Designing a nanobody against a corrinoid adenosyltransferase

The target is a corrinoid adenosyltransferase from Chloroflexota, with the sequence: MAEFFTGRGDDGTTGLLGPERIPKHHPRAEAMGAVDEAAAALGLARALLTDESLRSTLLDAQRDLYHLMAEVAAPGEAAGRFRVIDAARVAWLEDEIRRLSHGLRVPSGFVVGGDSPPGGALDLARTVVRRAERRLAGLVDDGQVENVQLLRYLNRLSSLCFVMILAEYQRSGIDPTPARR

The starting nanobody, numbered sequentially along its chain, is: QVQLVESGGGLVQAGGSLRLACIASGRTFDIGTMAWFRQAPGKEREFVAAIRWSDGKTYYGESVKGRFTISRDNAKNTVYLQMNRLKPEDTAVYFCAADNIVTDIVGSPNLYQFWGQGTQVTVSS

Here is the predicted structure of the unmutated complex.
């Protein structure tokens, strides 16, 4: 079970005798919350997609995010007990991106999301993943998280979301909408 | 955080050349790709060129192929854009961008998290 130390149920009203955990865990709690939200956004995208390969990839990514959250939640030396996300999992994302990128037309300018329900959901997921990445980067900078593969994972995951948007549009005959015209 | 600073812009006559530089600083981690984009008044930001950090593979937008060359200096965390045979339609603000992109999908500005402030290039007829 991932522990981001909010097991009391009445956060913000925690006992005064344990204040140091709350202040020290606030950035960690924000990062875990952002990753949790990212997993939920991937879940929404998966629910709207009909392509079984894309659905399977997103489910695997959601499971990886669960492991990532568990490692981030674990303070100090305990983090090693939860270390599942490694270079091989990052390589898996890179392989999926390469596979989905084959034959893909890539827009040369900014595009806006929302040209289909799964495309919109994937675009939201992409931005939530990027926010989670920024929160985790802060923990890595502060020495609170040692495993840099977690940060690389989130970076690749947002790229995967973007590639999936384009792949879904191309299969559906949808031209992405430019941000300007 | 990664900071990107462009330099080398300016005014040049058609047919001339300019060399832009982009220096990266801050977190020295896993920058996978650095790229140049440009934006002319009233137009979308468009891909110009990119270089993958690991192997030096280069990518070019169709409108600049054969005229522009992207290169890197790993020791200085710097990327250069040599722009030759400049045309008035190359007039734009040129932006440096970076992200940990390790695939061949590099040409969409949506992929980049870090951006410079831009440098103006003006090509007079």
């Amino acid at each position: 079970m991932a522990e981001f130390f909010t097991g009391r149920g009445d956060d913000g009203t925690t006992g005064l005798l344990g204040p140091e955990r709350i202040p020290k865990h606030h950035p960690r709690a924000e990062a875990m919350g952002a990753v949790d939200e990212a997993a939920a956004a991937l879940g929404l995208a998966r629910a709207l997609l009909t392509d079984e390969s894309l659905r399977s990839t997103l489910l695997d990514a959601q499971r990886d995010l669960y492991h990532l959250m568990a490692e981030v939640a674990a303070p100090g030396e305990a983090a090693g007990r939860f270390r599942v996300i490694d270079a091989a999992r990052v390589a898996w994302l890179e392989d999926e991106i390469r596979r989905l990128s084959h034959g893909l037309r890539v827009p040369s300018g900014f595009v806006v999301g929302g040209d289909s329900p799964p495309g919109g959901a994937l675009d939201l997921a992409r931005t939530v993943v990027r926010r989670a990445e920024r929160r985790l980067a802060g923990l890595v900078d502060d020495g609170q998280v040692e495993n840099v593969q977690l940060l690389r994972y989130l970076n690749r995951l947002s790229s995967l979301c973007f590639v999936m948007i384009l792949a879904e549009y191309q299969r559906s005959g949808i031209d992405p909408t430019p941000a300007r015209r | 955080q990664v900071q990107l600073v462009e330099s080398g812009g300016g005014l040049v006559q058609a047919g001339g050349s300019l060399r832009l530089a982009c220096i990266a600083s801050g977190r020295t981690f896993d920058i996978g790709t650095m790229a140049w984009f440009r934006q002319a008044p009233g137009k979308e930001r468009e891909f110009v060129a990119a270089i993958r950090w690991s192997d030096g593979k280069t990518y070019y937008g169709e409108s600049v192929k054969g005229r522009f060359t992207i290169s890197r200096d790993n020791a200085k965390n710097t990327v250069y854009l040599q722009m030759n045979r400049l045309k008035p339609e190359d007039t734009a603000v040129y932006f440096c961008a970076a992200d940990n992109i390790v695939t061949d999908i590099v040409g969409s500005p949506n992929l980049y998290q870090f951006w410079g402030q831009g440098t103006q290039v003006t090509v007079s007829s």

All structures and binding outcomes here come from computation, not from measurement.

We begin with Arg27Phe + Asn110Ser. In the binder's CDR1 loop, Arg27 forms a salt bridge with target Asp141. In CDR3, Asn110 lies against target Phe110 and Phe162 and hydrogen-bonds to the backbone of target Val111. Carrying these mutations, the binder is predicted to attach less firmly than the starting design, which remains the current lead. No reliable binding geometry emerges. Phenylalanine cannot form the salt bridge, and serine may be too short to reach the backbone.

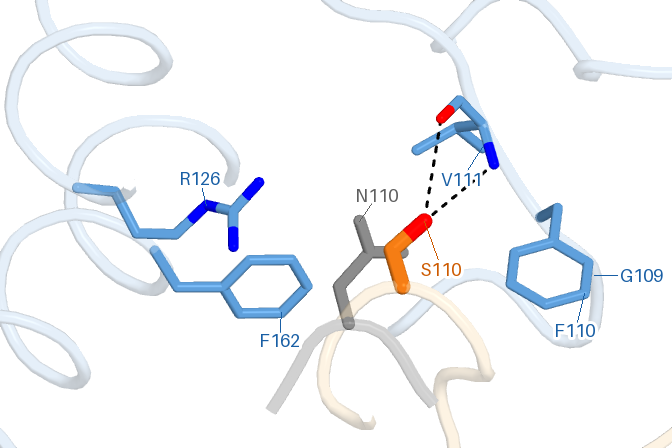
Asn110Ser near target Phe110, Val111 and Phe162, with the old side chain in gray, the new one in orange and target residues in blue. In every panel, a dashed line is a polar contact in that particular model; the discussion ignores those that don't recur across predictions.

Next comes Gly107Pro + Ser108Asn + Asn110Arg + Gln113Asp, all in CDR3. Binder Gly107 grazes the target loop from Val106 to Ser108, binder Ser108 joins Asn110 against target Phe162, and binder Gln113 rests on target Arg130. This variant is expected to bind more weakly than the current lead. Its placement is uncertain, and we cannot single out a cause, though arginine may fit poorly where asparagine meets the target backbone.

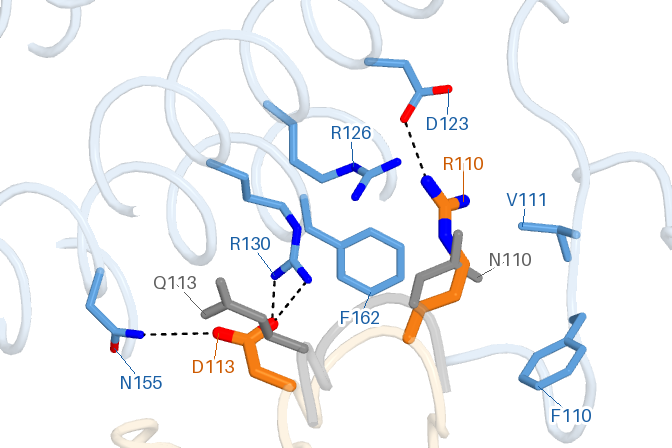
Asn110Arg and Gln113Asp near target Phe110, Val111, Arg130 and Phe162.

Consider Arg27Lys + Asp99Gly + Gly107Val + Ser108Asp. Besides the positions already met, this changes CDR3 Asp99, which forms a salt bridge with target Arg130 and a hydrogen bond with target Asn155, but sits near the like charge of target Glu133. Predicted affinity is reduced, and the complex cannot be modelled with confidence. Lysine preserves the charge at binder position 27, but aspartate at 108 may be unwelcome beside the nonpolar ring of target Phe162.

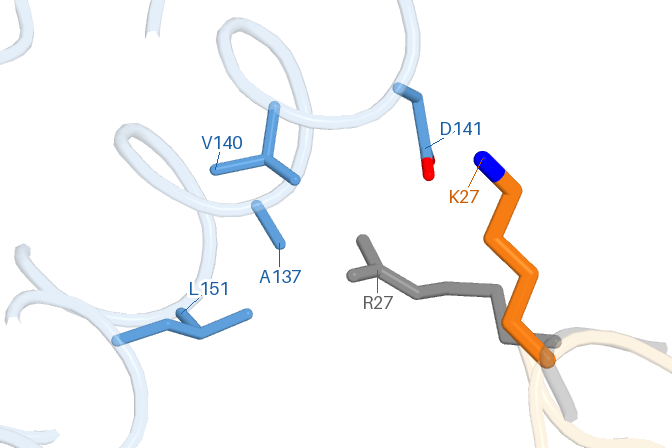
Arg27Lys near target Asp141 and Leu151, with the variant laid onto the earlier design's pose.

In Asp99Asn + Ile105Phe + Gly107Asp + Leu111Tyr, two more CDR3 residues come into play. Ile105 nestles against target Ser101, Val106 and Val163, and Leu111 against target Phe162. The binder is predicted to hold the target less firmly. With no dependable structure, we can only suggest that the larger rings crowd a surface that suits aliphatic side chains.

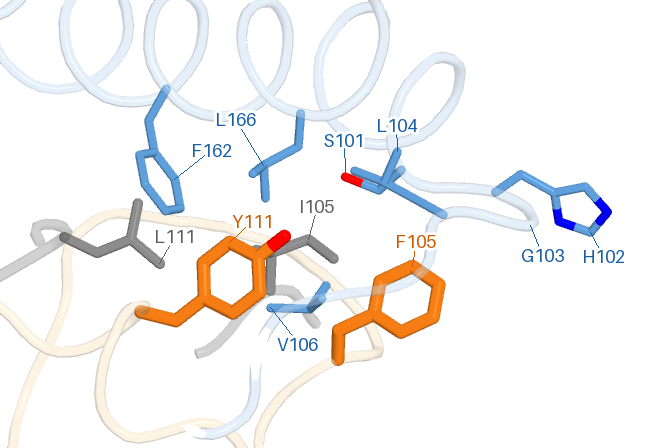
Ile105Phe and Leu111Tyr near target Ser101, Val106 and Phe162.

Now take Arg27Tyr + Asn100Asp + Pro109Leu + Leu111Gln. In CDR3, Asn100 touches target Asn155, and Pro109 lies over target Gly109 and Phe110. Computed binding is weaker than the current lead's, with no settled orientation. Losing the Arg27 salt bridge and making a nonpolar neighbor of target Phe162 polar are both plausible costs.

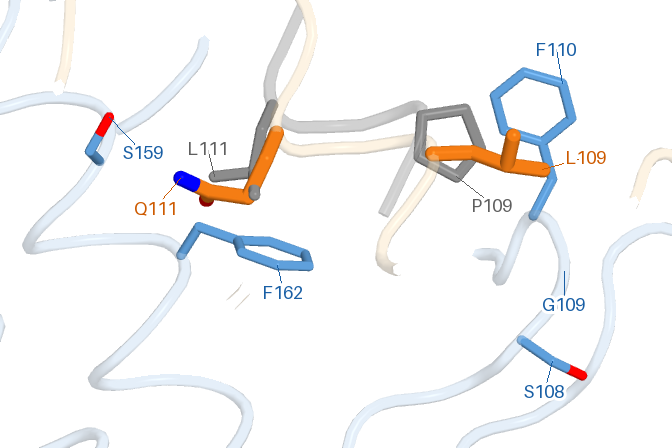
Pro109Leu and Leu111Gln near target Gly109, Phe110 and Phe162.

The variant Asp30Gly + Gly107Lys + Asn110Thr + Tyr112Phe reaches into both loops. CDR1 Asp30 forms a salt bridge with target Arg152, while CDR3 Tyr112 makes a backbone hydrogen bond to target Arg130. Modelled affinity falls, and the binder's position is unresolved. Phenylalanine has the same backbone as tyrosine, so the lost aspartate charge and asparagine amide are likelier explanations.

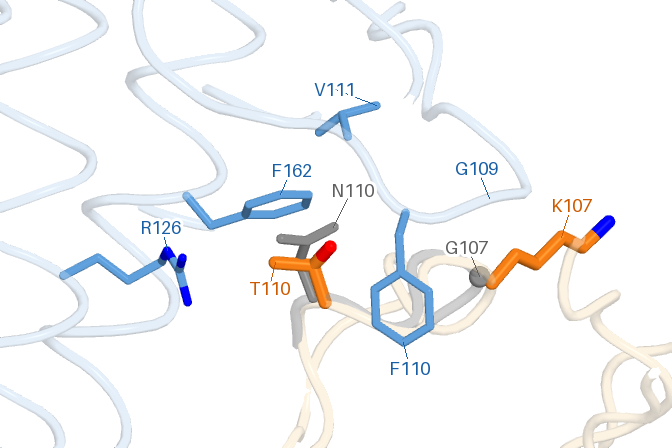
Asn110Thr and Gly107Lys, with target Gly109, Phe110, Val111 and Phe162.

Asn100Phe + Ser108Lys replaces the binder's small polar contacts with target Asn155 and Phe162, respectively. With this pair, the binder is expected to attach less firmly, so the starting design still leads. No trustworthy complex is obtained. The mutations may mismatch their surroundings, putting a ring in a polar patch and a charge in a nonpolar one.

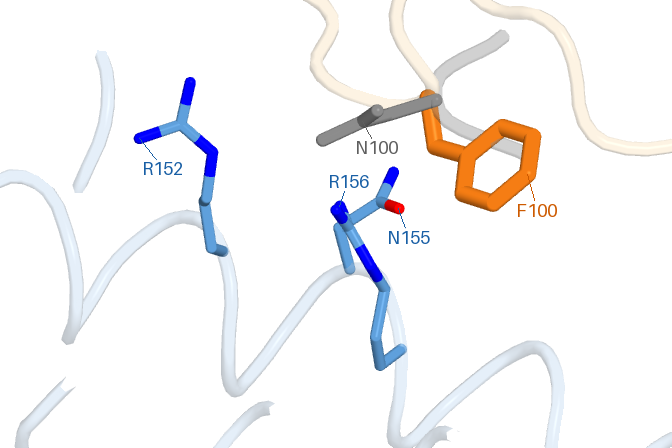
Asn100Phe near target Arg152, Asn155 and Arg156.

We turn to Gly107Pro + Gln113His, at the binder glycine that skims the target loop and the glutamine resting on target Arg130. This variant is predicted to bind more strongly and becomes the current lead. His113 still lies against Arg130 and now hydrogen-bonds to it and to target Ser158, while the new proline makes only glancing contact. Elsewhere, binder Asn100, Val102 and Thr103 gain contacts with target Arg156, Ile97 and Ser101, respectively. Histidine probably adds a polar anchor and proline may stiffen CDR3, but their contributions cannot be separated. Notice that Gly107Pro fared differently alongside other mutations.

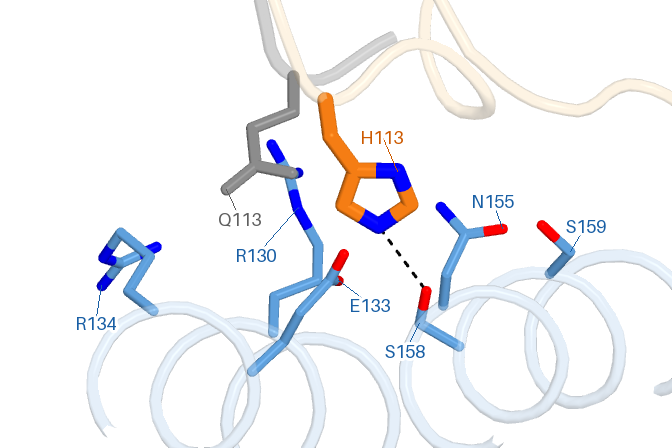
Gln113His near target Arg130, Asn155 and Ser158.

On this background comes Arg27Ser + Asn110Ser. Binder Arg27 now touches target Leu151 as well as pairing with Asp141, and binder Asn110 retains its bond to target Val111. Predicted affinity drops sharply, and no convincing arrangement is found. As in the first variant, two separate anchors are altered together, and serine is probably too short to replace one or both.

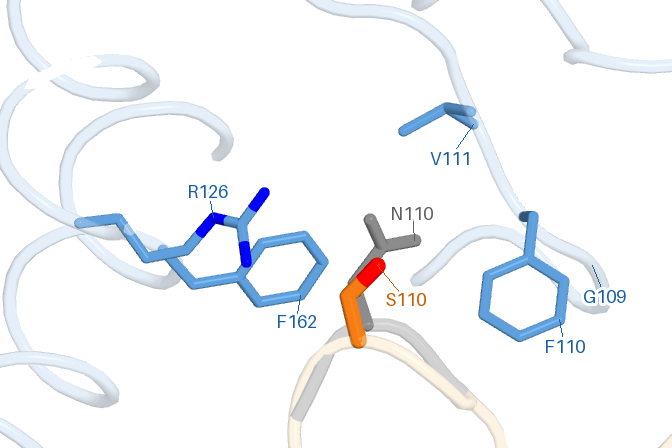
Asn110Ser near target Phe110, Val111 and Phe162.

In Pro109Leu + Leu111His, the binder proline covers target Gly109 and Phe110, and the binder leucine meets target Ser159 and Phe162. This variant is expected to attach far less firmly than the current lead. Its geometry is uncertain. Leucine may be too bulky at binder position 109, or histidine too polar at 111.

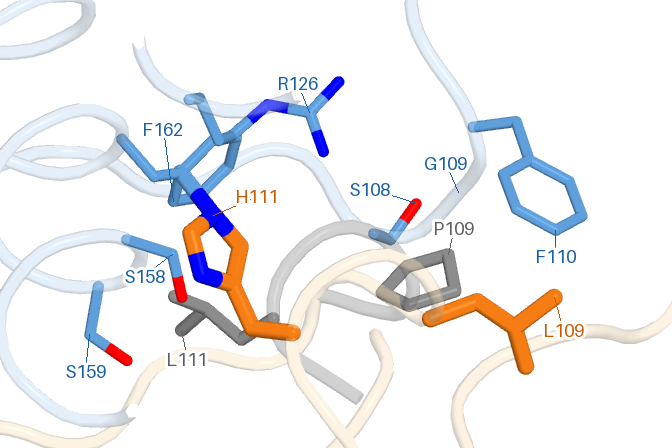
Pro109Leu and Leu111His near target Gly109, Phe110, Ser159 and Phe162.

Next is Asp30Ser + Asp99Glu + Ile105Val + Pro109Leu. Binder Asp30 now pairs with target Arg152 and Arg156, whereas binder Asp99 hydrogen-bonds to target Asn155 without its earlier salt bridge. Ile105 touches target Val106, and Pro109 sits as before. Computed binding is much weaker, again without a reliable structure. Removing the charge that faces the arginines is a likely cost, although every variant containing Pro109Leu has also lost ground.

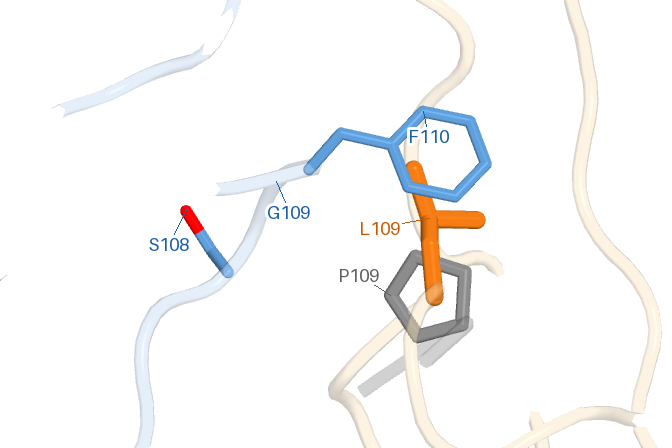
Pro109Leu near target Ser108, Gly109 and Phe110.

Asp99Ile + Asn100Thr alters neighboring binder residues that contact target Asn155 and Arg156, respectively. Predicted affinity improves greatly, making this the current lead. Thr100 hydrogen-bonds to both of those target residues, while Ile99 only brushes target Ser159. Binder Ile101 settles against target Ile97 and Ser159, and His113 gains a hydrogen bond to target Asn155, as binder Val102 and Thr103 withdraw from Ile97. The two β-branched side chains may favor a better-fitting loop shape. Removing the negative charge may help, but earlier variants with glycine or asparagine at 99 did so without an overall gain.

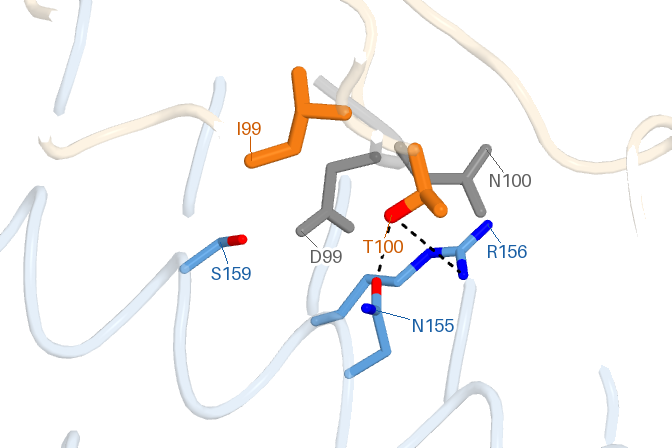
Asn100Thr and Asp99Ile near target Asn155, Arg156 and Ser159.

Now consider Val102Glu + Thr103Ile + Pro107Arg + Ser108Met. Binder Val102 has no stable contact, Thr103 just reaches target Ser101, Pro107 skims the target loop, and Ser108 lightly touches target Pro107 and Phe162. Carrying these mutations, the binder is predicted to attach more firmly, and it becomes the current lead. Met108 fits among target Val106, Pro107, Val111, Phe162 and Leu166. Ile103 rests on target Ser101, Arg107 lies against target Ser108, and Glu102 only grazes target Arg98. Flexible, nonpolar methionine seems well matched to this hydrophobic pocket, unlike the polar residues tried earlier, though its effect is not isolated.

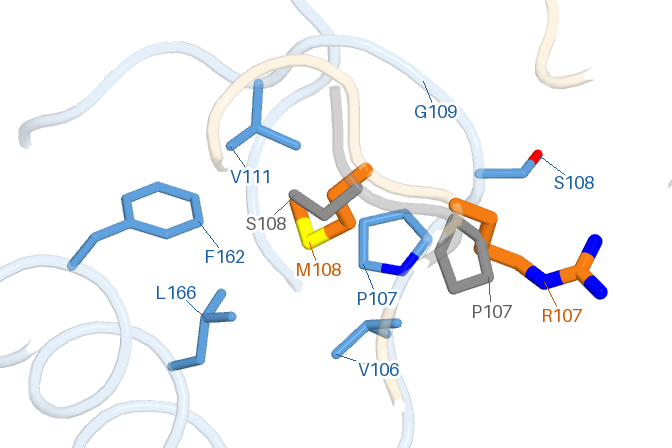
Ser108Met and Pro107Arg near target Val106, Pro107, Ser108, Val111, Phe162 and Leu166.

Arg27Leu + Met108Tyr changes the binder arginine paired with target Asp141 and the methionine in that pocket. This variant is expected to bind far more weakly than the current lead. Leu27 makes no lasting contact, and binder Arg107 leaves target Ser108. Tyr108 keeps the methionine's partners and adds target Gly109, while binder Phe29 and Thr100 gain contacts with target Arg152 and Arg156, respectively. The missing salt bridge is a likely cause, but the rigid ring may also sit poorly in the pocket.

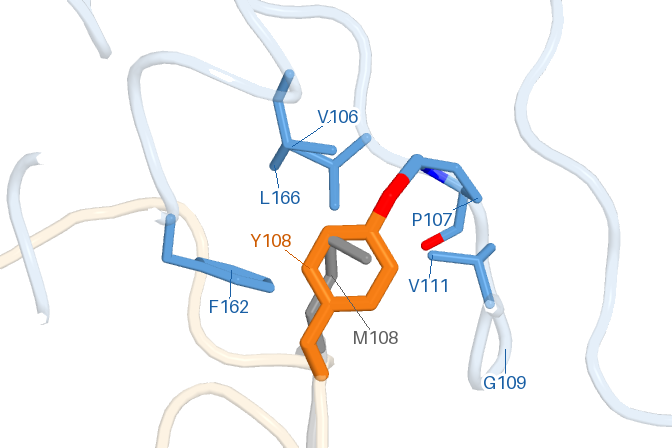
Met108Tyr near target Val106, Pro107, Gly109, Val111, Phe162 and Leu166.

In Ile105Trp + Pro109Phe, the binder isoleucine lies against target Ser101, Leu104 and Val106, and the proline against target Gly109 and Phe110. Modelled affinity is greatly reduced. Trp105 extends to target Phe162, Val163 and Leu166, but the new phenylalanine loses target Gly109. Binder Ile103 also loses target Ser101, and framework Arg45 loses target Phe110. The large rings probably displace their neighbors, so a side chain that touches more of the target need not make a better interface.

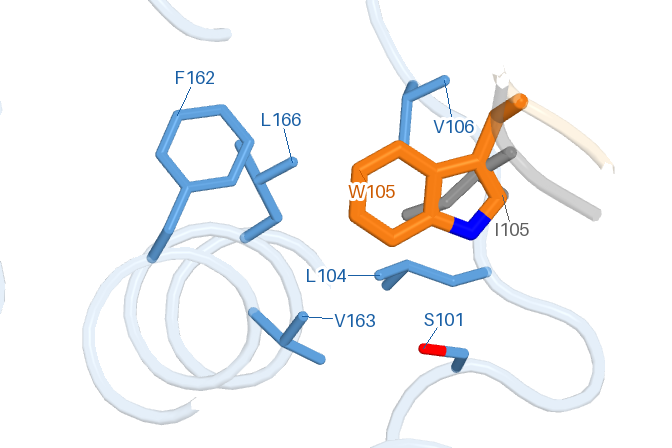
Ile105Trp near target Ser101, Leu104, Val106, Phe162, Val163 and Leu166.

Thr100Ser + Pro109Gly shrinks the binder threonine, which touches and hydrogen-bonds to target Asn155, and the proline over target Gly109 and Phe110. The binder is predicted to attach about as firmly, and the current lead stays unchanged. Ser100 keeps the hydrogen bond with less packing. The new glycine and binder Arg107 both make backbone hydrogen bonds with target Gly109, while binder His113 bonds to target Ser159 and binder Trp115 meets target Phe110. These gains may offset the lost packing.

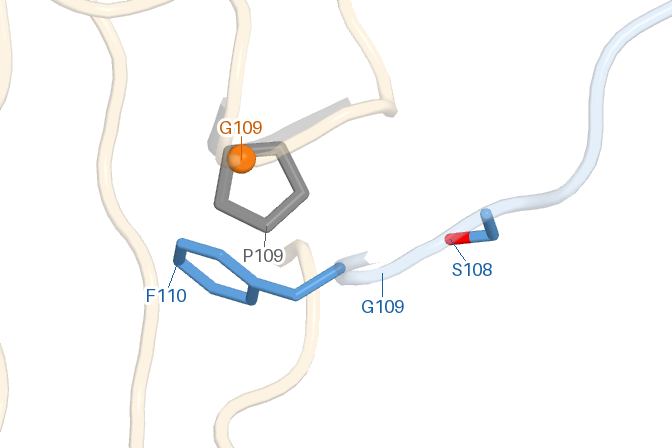
Pro109Gly near target Ser108, Gly109 and Phe110.

The best design overall therefore carries Asp99Ile + Asn100Thr + Val102Glu + Thr103Ile + Gly107Arg + Ser108Met + Gln113His. It is predicted to bind far more strongly than the starting nanobody, with a confidently modelled interface.

Its sequence is: QVQLVESGGGLVQAGGSLRLACIASGRTFDIGTMAWFRQAPGKEREFVAAIRWSDGKTYYGESVKGRFTISRDNAKNTVYLQMNRLKPEDTAVYFCAAITIEIDIVRMPNLYHFWGQGTQVTVSS

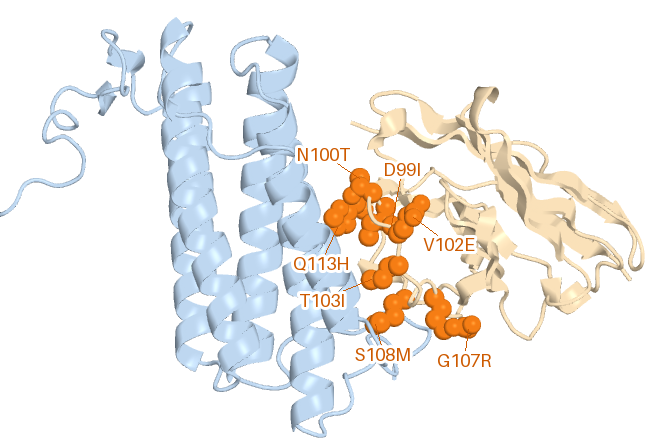
The whole final complex, with the target in pale blue, the binder in pale orange and side chains that differ from the start as orange spheres.

For this target, the predictions favor a CDR3 that covers the hydrophobic surface with aliphatic side chains. Binder Met108 occupies the pocket around target Val106, Val111, Phe162 and Leu166, with isoleucines at binder positions 101, 103 and 105 along target Ile97, Ser101, Leu104 and Val106. Binder position 109 appears to need a compact residue, proline or glycine, with framework Arg45 also meeting target Phe110.

Around this core, they favor specific polar partners. These are binder Arg27 for target Asp141, Asp30 for target Arg152 and Arg156, a small hydroxyl side chain at 100 for target Asn155, Asn110 for the backbone of target Val111, and His113 for target Arg130 and Asn155. Isoleucine at binder position 99 accompanies the largest predicted gain despite little direct contact.

The predictions discourage replacing binder Arg27, Asp30, Asn110 or Leu111, placing aromatic rings at 100, 105, 108 or 109, and putting a charge at 108. Because every variant combines mutations, these preferences remain inferences about individual positions.